Substitutions in a nanobody designed against the TonB family C-terminal domain

The target was the TonB family C-terminal domain from Enterobacterales.

Target sequence: MSGHQGWQSEVHQRIAKTKRYPRAALRYRSTGVSHIKVVLDSRGQVIAASLLNSSGTKILDKEALATISRAAPFPTPPETLLVDGRVEFIAPIVFDTTSI

Starting nanobody, numbered sequentially along the chain: QVQLQESGGGLVQAGGSLRLSCAVSGSTISIYYMDWYRQAPGKQRELVASLRSSGSTNYADSVKGRFTITRDNAKNTVYLQMNSLKPEDTAVYYCHARRLLTLGGSEPYDYWGQGTQVTVSS

Structure prediction before any mutation:
Amino acid sequence: MSGHQGWQSEVHQRIAKTKRYPRAALRYRSTGVSHIKVVLDSRGQVIAASLLNSSGTKILDKEALATISRAAPFPTPPETLLVDGRVEFIAPIVFDTTSI
Amino acid sequence: QVQLQESGGGLVQAGGSLRLSCAVSGSTISIYYMDWYRQAPGKQRELVASLRSSGSTNYADSVKGRFTITRDNAKNTVYLQMNSLKPEDTAVYYCHARRLLTLGGSEPYDYWGQGTQVTVSS
């Protein structure tokens, strides 16, 4: 349990540090959440990433996928999370420009 | 509310085939680990086949080469193709789903279907 939370926190931090708000999206004040389904191997390399739910804006969805690719390799998954040498998870990638 | 409904069970002679279906409502199967379990009278429920969203599969040794788990995302349905059936395969077969981990989300919740009876006569 706690080992999973630590790894999840590291993955979240990696995504947050790698995420970039596209300038075009900022210009139009586009916001939203892209949900990306991610598959990692046992070394944290991205085997697959796909858009599960759109943010409502193609530019943000493209950046969300690019963020996952740029963030690789992720922190090594705990052995308890691996099934057949892989872990699958959903990453919400949040884009929020204001506190409206 | 997520619900799993199995179908396709029945009586079949040894050597025959059946295809079980598990229709999922209330969510998309693409965000779940999907499994088939079975339970024979007086025995504990055992894992038969697993399907990951990556397409990876795993099978119990007793069914390898005879059973195949597949999915149809458009129909939101998981299948178990059972070939070369033996009397030892007689059991209630259950569909099982466990949600994928979501970063920052709640712990995954397990869902079970009601089961479908498979009876293999000699």

All structures and outcomes here reflect a model's predictions, and none was measured in a laboratory.

The first step, I31L with L101V, was expected to reduce affinity. In the starting nanobody, Ile31 of CDR1 lay against target Leu52 and Ile90, while Leu101 of CDR3 touched target Gln8 and Phe89 and hydrogen-bonded to Ile90, backbone to backbone. Both substitutions kept a hydrocarbon side chain, so shape may have mattered, but the variant could not be placed reliably. The starting design remained the incumbent.

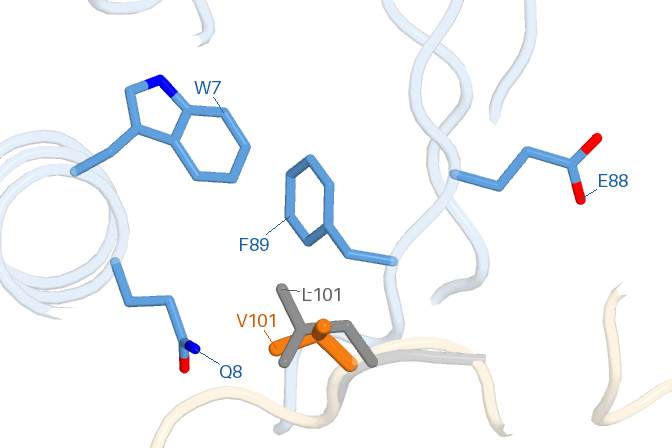
L101V near target Gln8 and Phe89, with the old side chain in gray, the new one in orange and target residues in blue. Each close-up shows one of several predicted models, with close polar atoms joined by dashes; the description keeps to bonds found in a majority of the models.

Y33W and L101E together were expected to reduce affinity sharply and were dropped. The nanobody's Tyr33, in CDR1, had rested on target Glu88 and hydrogen-bonded to its backbone. Tryptophan is bulkier and lacks the hydroxyl, while glutamate would bring a charge beside target Phe89. Either could have been costly, though no dependable pose emerged to show how.

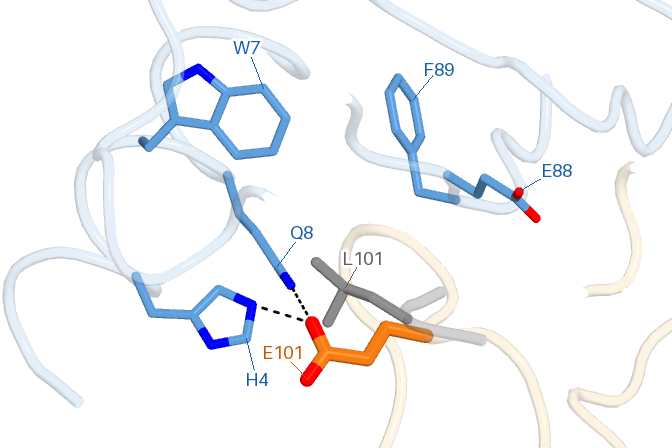
L101E with target Trp7, Gln8, Glu88 and Phe89.

A large drop in affinity was also expected from S56D with L103W. Ser56 in CDR2 had only grazed target Asp84 and Arg86. Leu103 in CDR3 had been far more engaged, nestling among target Gln8, Val11, Phe89 and Ala91 and bonding to the Ile90 backbone. Tryptophan may have been too large for this space between helix and strand, but the modelled complex was too uncertain to tell. Neither substitution was kept.

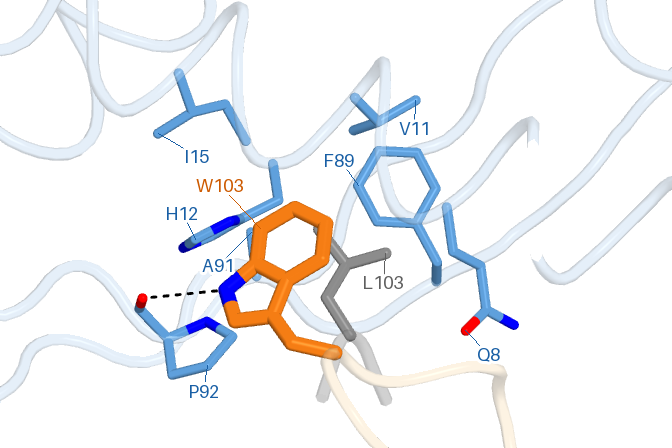
L103W among target Gln8, Val11, Phe89 and Ala91.

The next step, S54A with L100Q, was expected to reduce affinity and was set aside. Ser54 in CDR2 had hydrogen-bonded to target Glu88 through both side chain and backbone, and Leu100 in CDR3 had leaned on target Lys37 and Ile90. The pair removed a hydroxyl and made a nonpolar contact polar. Without a trustworthy pose, their effects could not be separated.

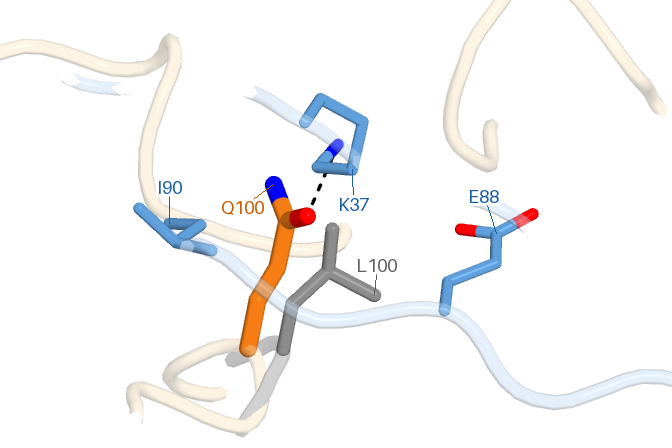
L100Q beside target Lys37, Glu88 and Ile90.

S30E with L103V was expected to leave affinity about the same, so the incumbent stayed. The nanobody's Val103 kept the backbone bond to target Ile90 and the contacts with Val11 and Phe89, exchanging Gln8 and Ala91 for His12. Glu30 in CDR1 only brushed target Lys37 and Leu52, where serine had brushed Lys37. A smaller aliphatic side chain at 103 appeared tolerable.

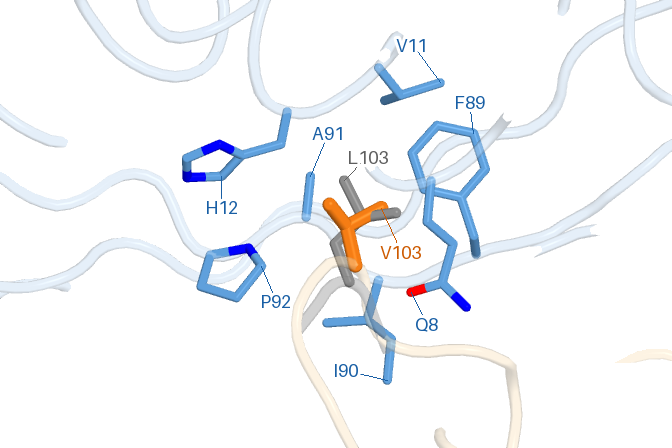
L103V with target Val11, His12, Phe89 and Ile90.

Combining L100P and L103Y was expected to reduce affinity greatly, and the variant was discarded with no credible pose. The nanobody's two leucines had covered target Lys37, Ile90 and the patch around Val11 and Phe89. Proline could have distorted CDR3 just ahead of its backbone pairing with target Ile90, and tyrosine, like tryptophan, may have overfilled the space at 103.

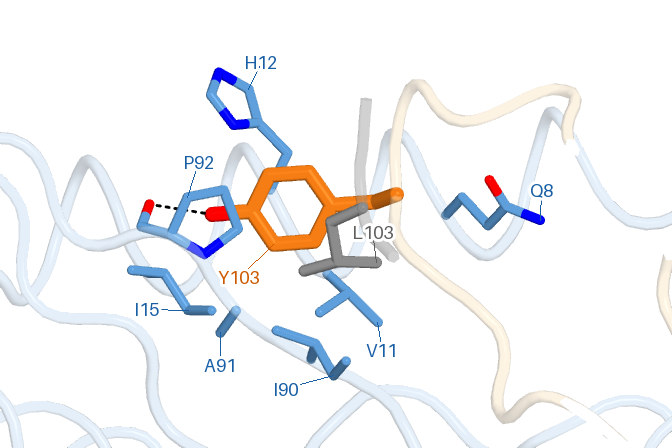
L103Y near target Gln8, Val11, Ile90 and Ala91.

I31L with Y33F lowered the expected affinity and was not retained. Leucine shifted the branch point of the side chain facing target Leu52 and Ile90, and phenylalanine removed the hydroxyl available to bond with the backbone of target Glu88. These small CDR1 changes left the nanobody's placement unresolved, so the cause was unclear.

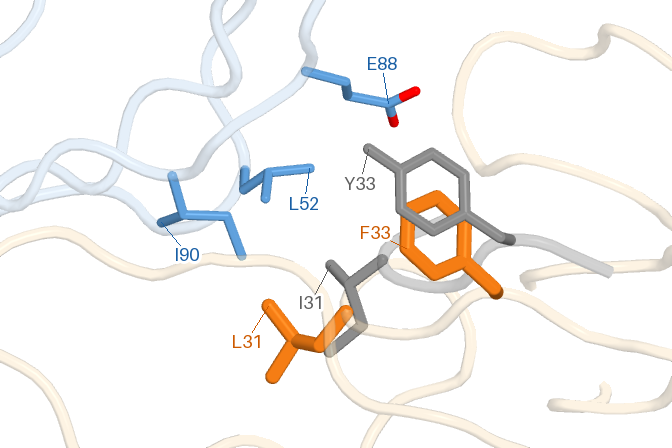
I31L and Y33F with target Leu52, Glu88 and Ile90.

Y33N and L103K were expected to reduce affinity by a wide margin, again without a reliable pose, and the incumbent stood. Asparagine gave up the ring that had lain on target Glu88. Lysine put a charge where leucine had met target Val11, Phe89 and Ala91, nonpolar residues that would probably compensate poorly for the water a buried charge must shed.

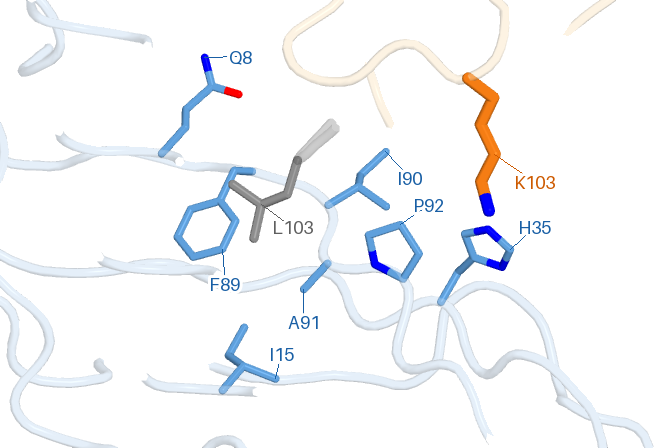
L103K, with the variant laid onto the earlier design's pose, near target Gln8, Phe89 and Ala91.

No real change in affinity was expected from S56N with E107Y, and neither went forward. The nanobody's Asn56 skimmed target Arg86, much as serine had skimmed Asp84 and Arg86. In CDR3, Tyr107 settled against target Met1, which glutamate had scarcely reached. A contact with the end of a chain, often a mobile region, may have been worth little.

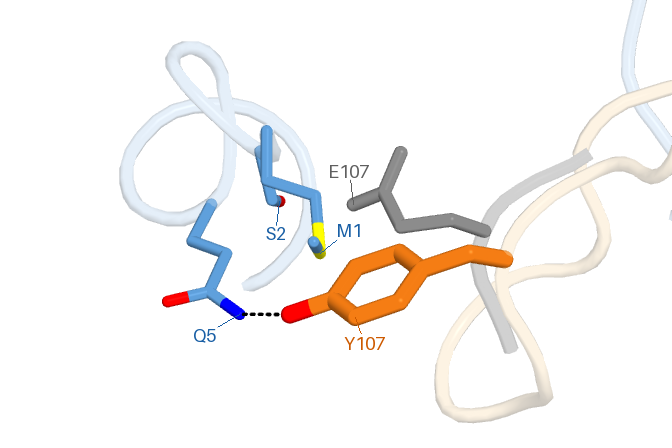
E107Y near target Met1, Ser2 and Gln5.

S30G with Y33T was expected to reduce affinity and was rejected. The nanobody's Ser30 had made only a glancing contact with target Lys37, but glycine may have loosened CDR1, and threonine is too short to reproduce tyrosine's reach to target Glu88. The prediction gave no firm pose against which to check either idea.

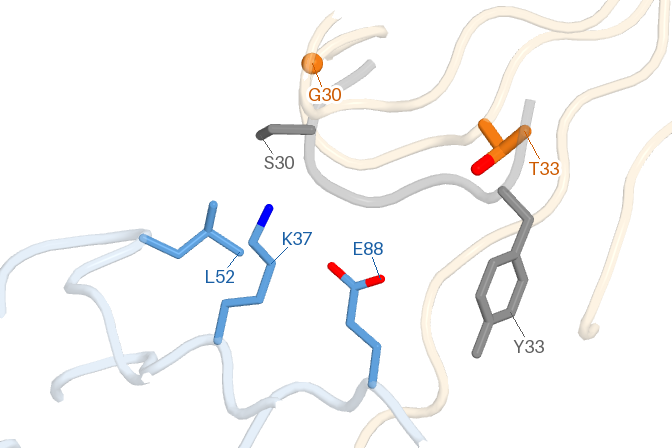
Y33T and S30G with target Lys37, Leu52 and Glu88.

Pairing I31L with L101K was likewise expected to reduce affinity, leaving the starting design in place. Lysine brought a positive charge to the site beside target Gln8 and Phe89, and the variant could not be positioned with confidence. Because I31L, facing target Leu52 and Ile90, had featured in earlier losses too, the charge alone could not be blamed.

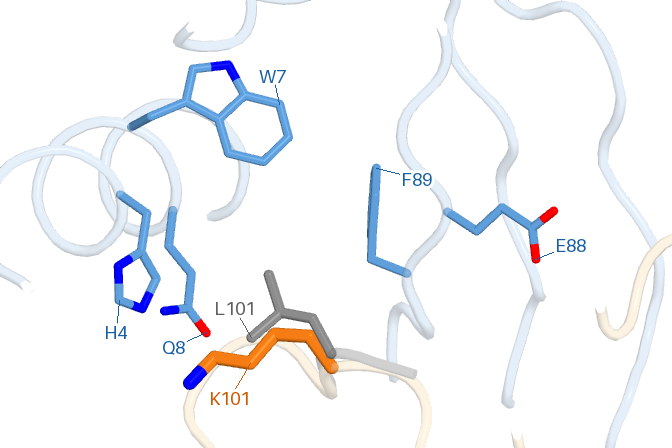
L101K with target Trp7, Gln8, Glu88 and Phe89.

S54I with L101I was expected to enhance affinity, and this variant became the incumbent. The nanobody's Ile54 gave up serine's hydrogen bonds to target Glu88 and lay against Val39 and Arg86 instead. Ile101 preserved the contacts with target Gln8 and Phe89 and the backbone bond to Ile90, and also reached Leu81. Both added nonpolar contact, so either could have supplied the gain. The serine's hydrogen bonds were evidently dispensable in this combination.

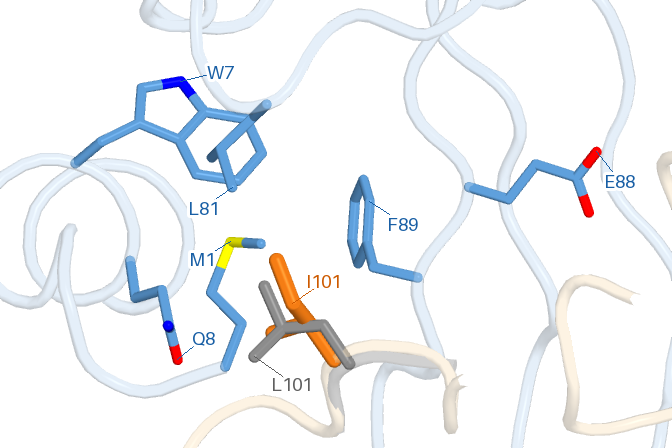
L101I among target Gln8, Leu81 and Phe89.

G104R and E107D, both in CDR3, left the expected affinity essentially unchanged and were not adopted. Gly104 had hardly met target Gln8, whereas Arg104 rested on target His12 and hydrogen-bonded to it. Neither acidic residue at 107 held a lasting contact. The new bond may have been offset by the cost of immobilizing a long, well-hydrated side chain.

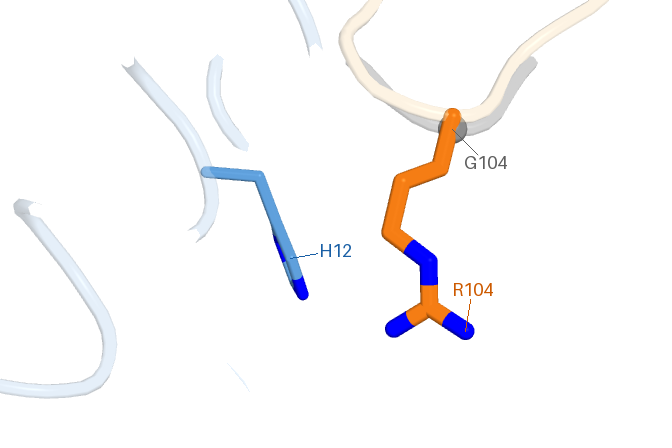
G104R beside target His12.

I31H with Y33L was expected to reduce affinity, so the incumbent was kept. The nanobody's His31 still touched target Leu52 but lost Ile90, and Leu33 stayed on target Glu88 without the hydrogen bond to its backbone. The nanobody's Ser53 picked up contact with Glu88, apparently too little to make up for the looser fit of CDR1.

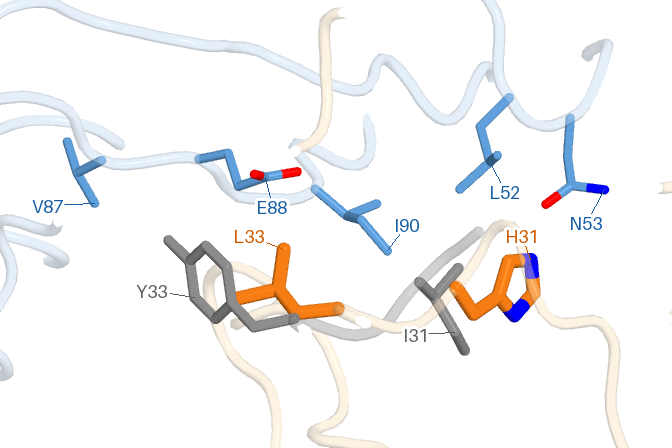
I31H and Y33L with target Leu52, Glu88 and Ile90.

Lower affinity was also expected from I31L with L100V, which went no further. The nanobody's Leu31 retained target Leu52 but, like histidine, lost Ile90. Val100 held on to target Glu88 and Ile90 while trading Lys37 for Phe89. The shared loss at 31 suggested that isoleucine's shape let it span Leu52 and Ile90, although I31L was never tested alone.

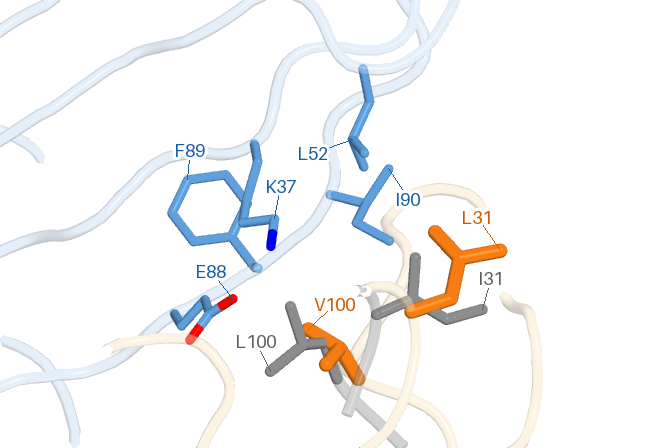
L100V and I31L with target Lys37, Leu52, Phe89 and Ile90.

I54F with S56G was expected to enhance affinity and replaced the incumbent. The nanobody's Phe54 kept target Val39 and Arg86 and extended to Glu88, plausibly because a flat ring can cover both a valine and the hydrocarbon stems of charged residues. Ser56 had by then formed a hydrogen bond to target Asp84; Gly56 lost it and only skirted Val83 and Asp84. However, the backbone of the nanobody's Thr57 now bonded to Asp84, and its Ser53 to target Lys37. Glycine may have helped CDR2 settle, so the credit could not go to the ring alone.

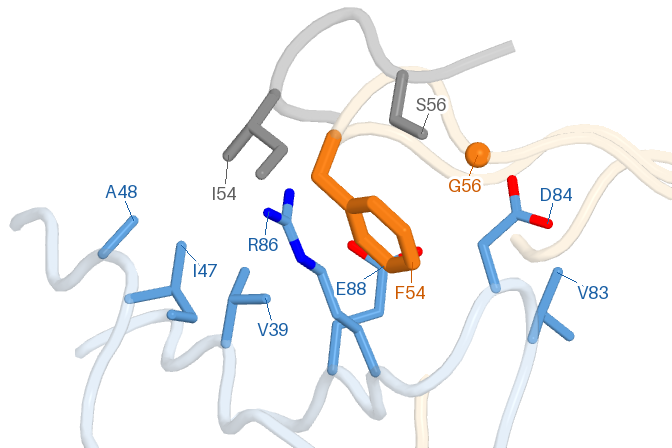
I54F and S56G with target Val39, Val83, Asp84, Arg86 and Glu88.

The reversion F54I, made with E107L, was expected to reduce affinity and was not carried forward. The nanobody's Ile54 touched target Ala48 in place of Val39, Arg86 and Glu88. Its Ser53 and Thr57 lost their bonds to target Lys37 and Asp84, and its Arg52 lost contact with target Glu88. Leu107 merely grazed target Gln5, where glutamate had had no stable partner. The losses clustered in CDR2, suggesting that phenylalanine helped seat this loop, though a contribution from E107L could not be excluded.

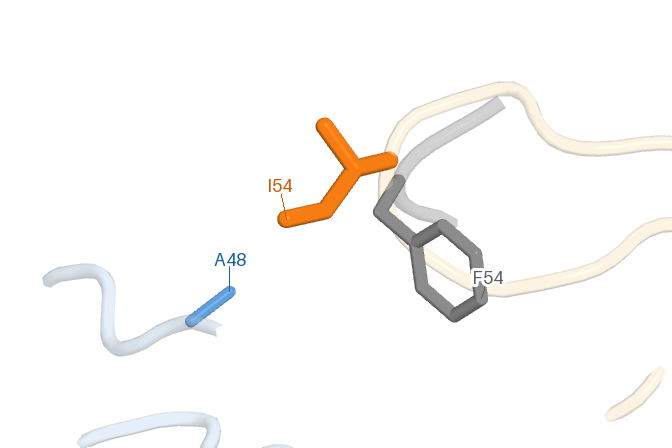
F54I near target Ala48, with the old binder laid onto the new pose.

S30D with N58I was expected to enhance affinity and gave a new incumbent. In CDR2, Ile58 pressed against target Val83, which asparagine had only approached, forming a natural nonpolar pairing. The nanobody's Asp30 kept the backbone hydrogen bond to target Lys37 that Ser30 had acquired by this stage. Its charge might have complemented the lysine, but no salt bridge appeared. The gain came even though the nanobody's Tyr33 lost its bond to the target Glu88 backbone and its Arg52 lost contact with that residue.

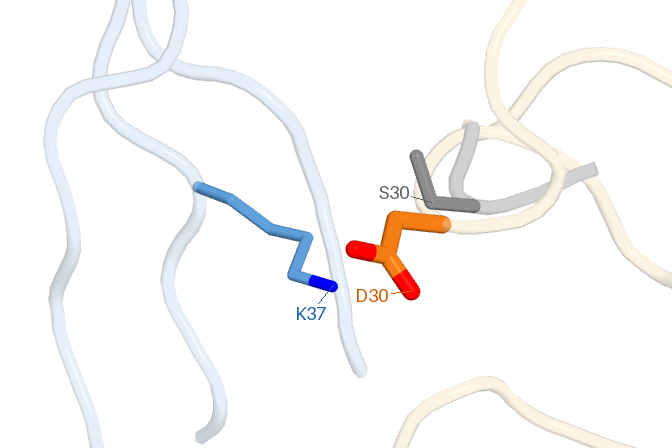
S30D beside target Lys37.

That design was the best overall, carrying S30D, S54F, S56G, N58I and L101I relative to the start. Its expected affinity was far higher than that of the starting nanobody, although confidence in the predicted interface was only moderate.

Final nanobody sequence: QVQLQESGGGLVQAGGSLRLSCAVSGSTIDIYYMDWYRQAPGKQRELVASLRSFGGTIYADSVKGRFTITRDNAKNTVYLQMNSLKPEDTAVYYCHARRLITLGGSEPYDYWGQGTQVTVSS

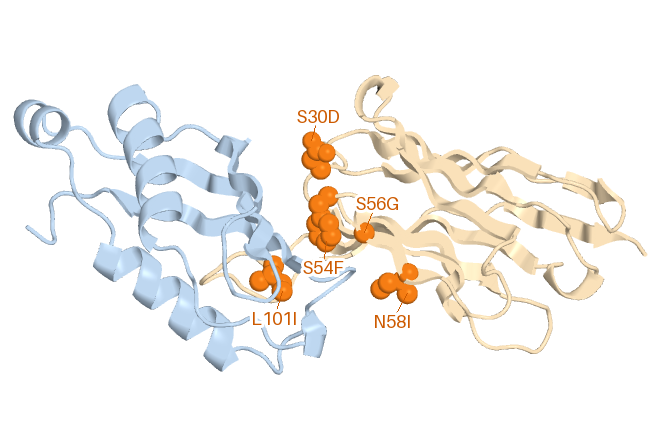
The whole final complex, with the target in pale blue, the binder in pale orange and side chains that differ from the start as orange spheres.

Taken together, the predictions favored a nanobody anchored along the target strand from Arg86 to Pro92. In CDR3, the backbones of positions 101 and 103 paired with target Ile90, while Leu100 covered target Lys37, Glu88 and Ile90, and Thr102 lay on Ile90 and Pro92. Aliphatic side chains suited the surface around target Gln8, Val11 and Phe89: isoleucine at 101, and leucine or possibly valine at 103. CDR1 fared best with Ile31 spanning target Leu52 and Ile90 and with Tyr33 on Glu88, where the ring's contact outlasted its hydrogen bond. In CDR2, the favored arrangement had an aromatic Phe54 over target Val39, Val83, Arg86 and Glu88, a nonpolar Ile58 on Val83, and Gly56 between them. Hydrogen bonds from the nanobody's Ser53 to target Lys37 and Glu88, and from the backbones of its Asp30 and Thr57 to Lys37 and Asp84 respectively, completed the interface.

The predictions disfavored designs with a charge at nanobody position 101 or 103, a large aromatic at 103, or any of the replacements tried for Ile31, Tyr33 and Leu100. Added contacts from positions 104 and 107 brought no evident benefit. Since every step made two substitutions, each of these preferences remained an inference from pairs.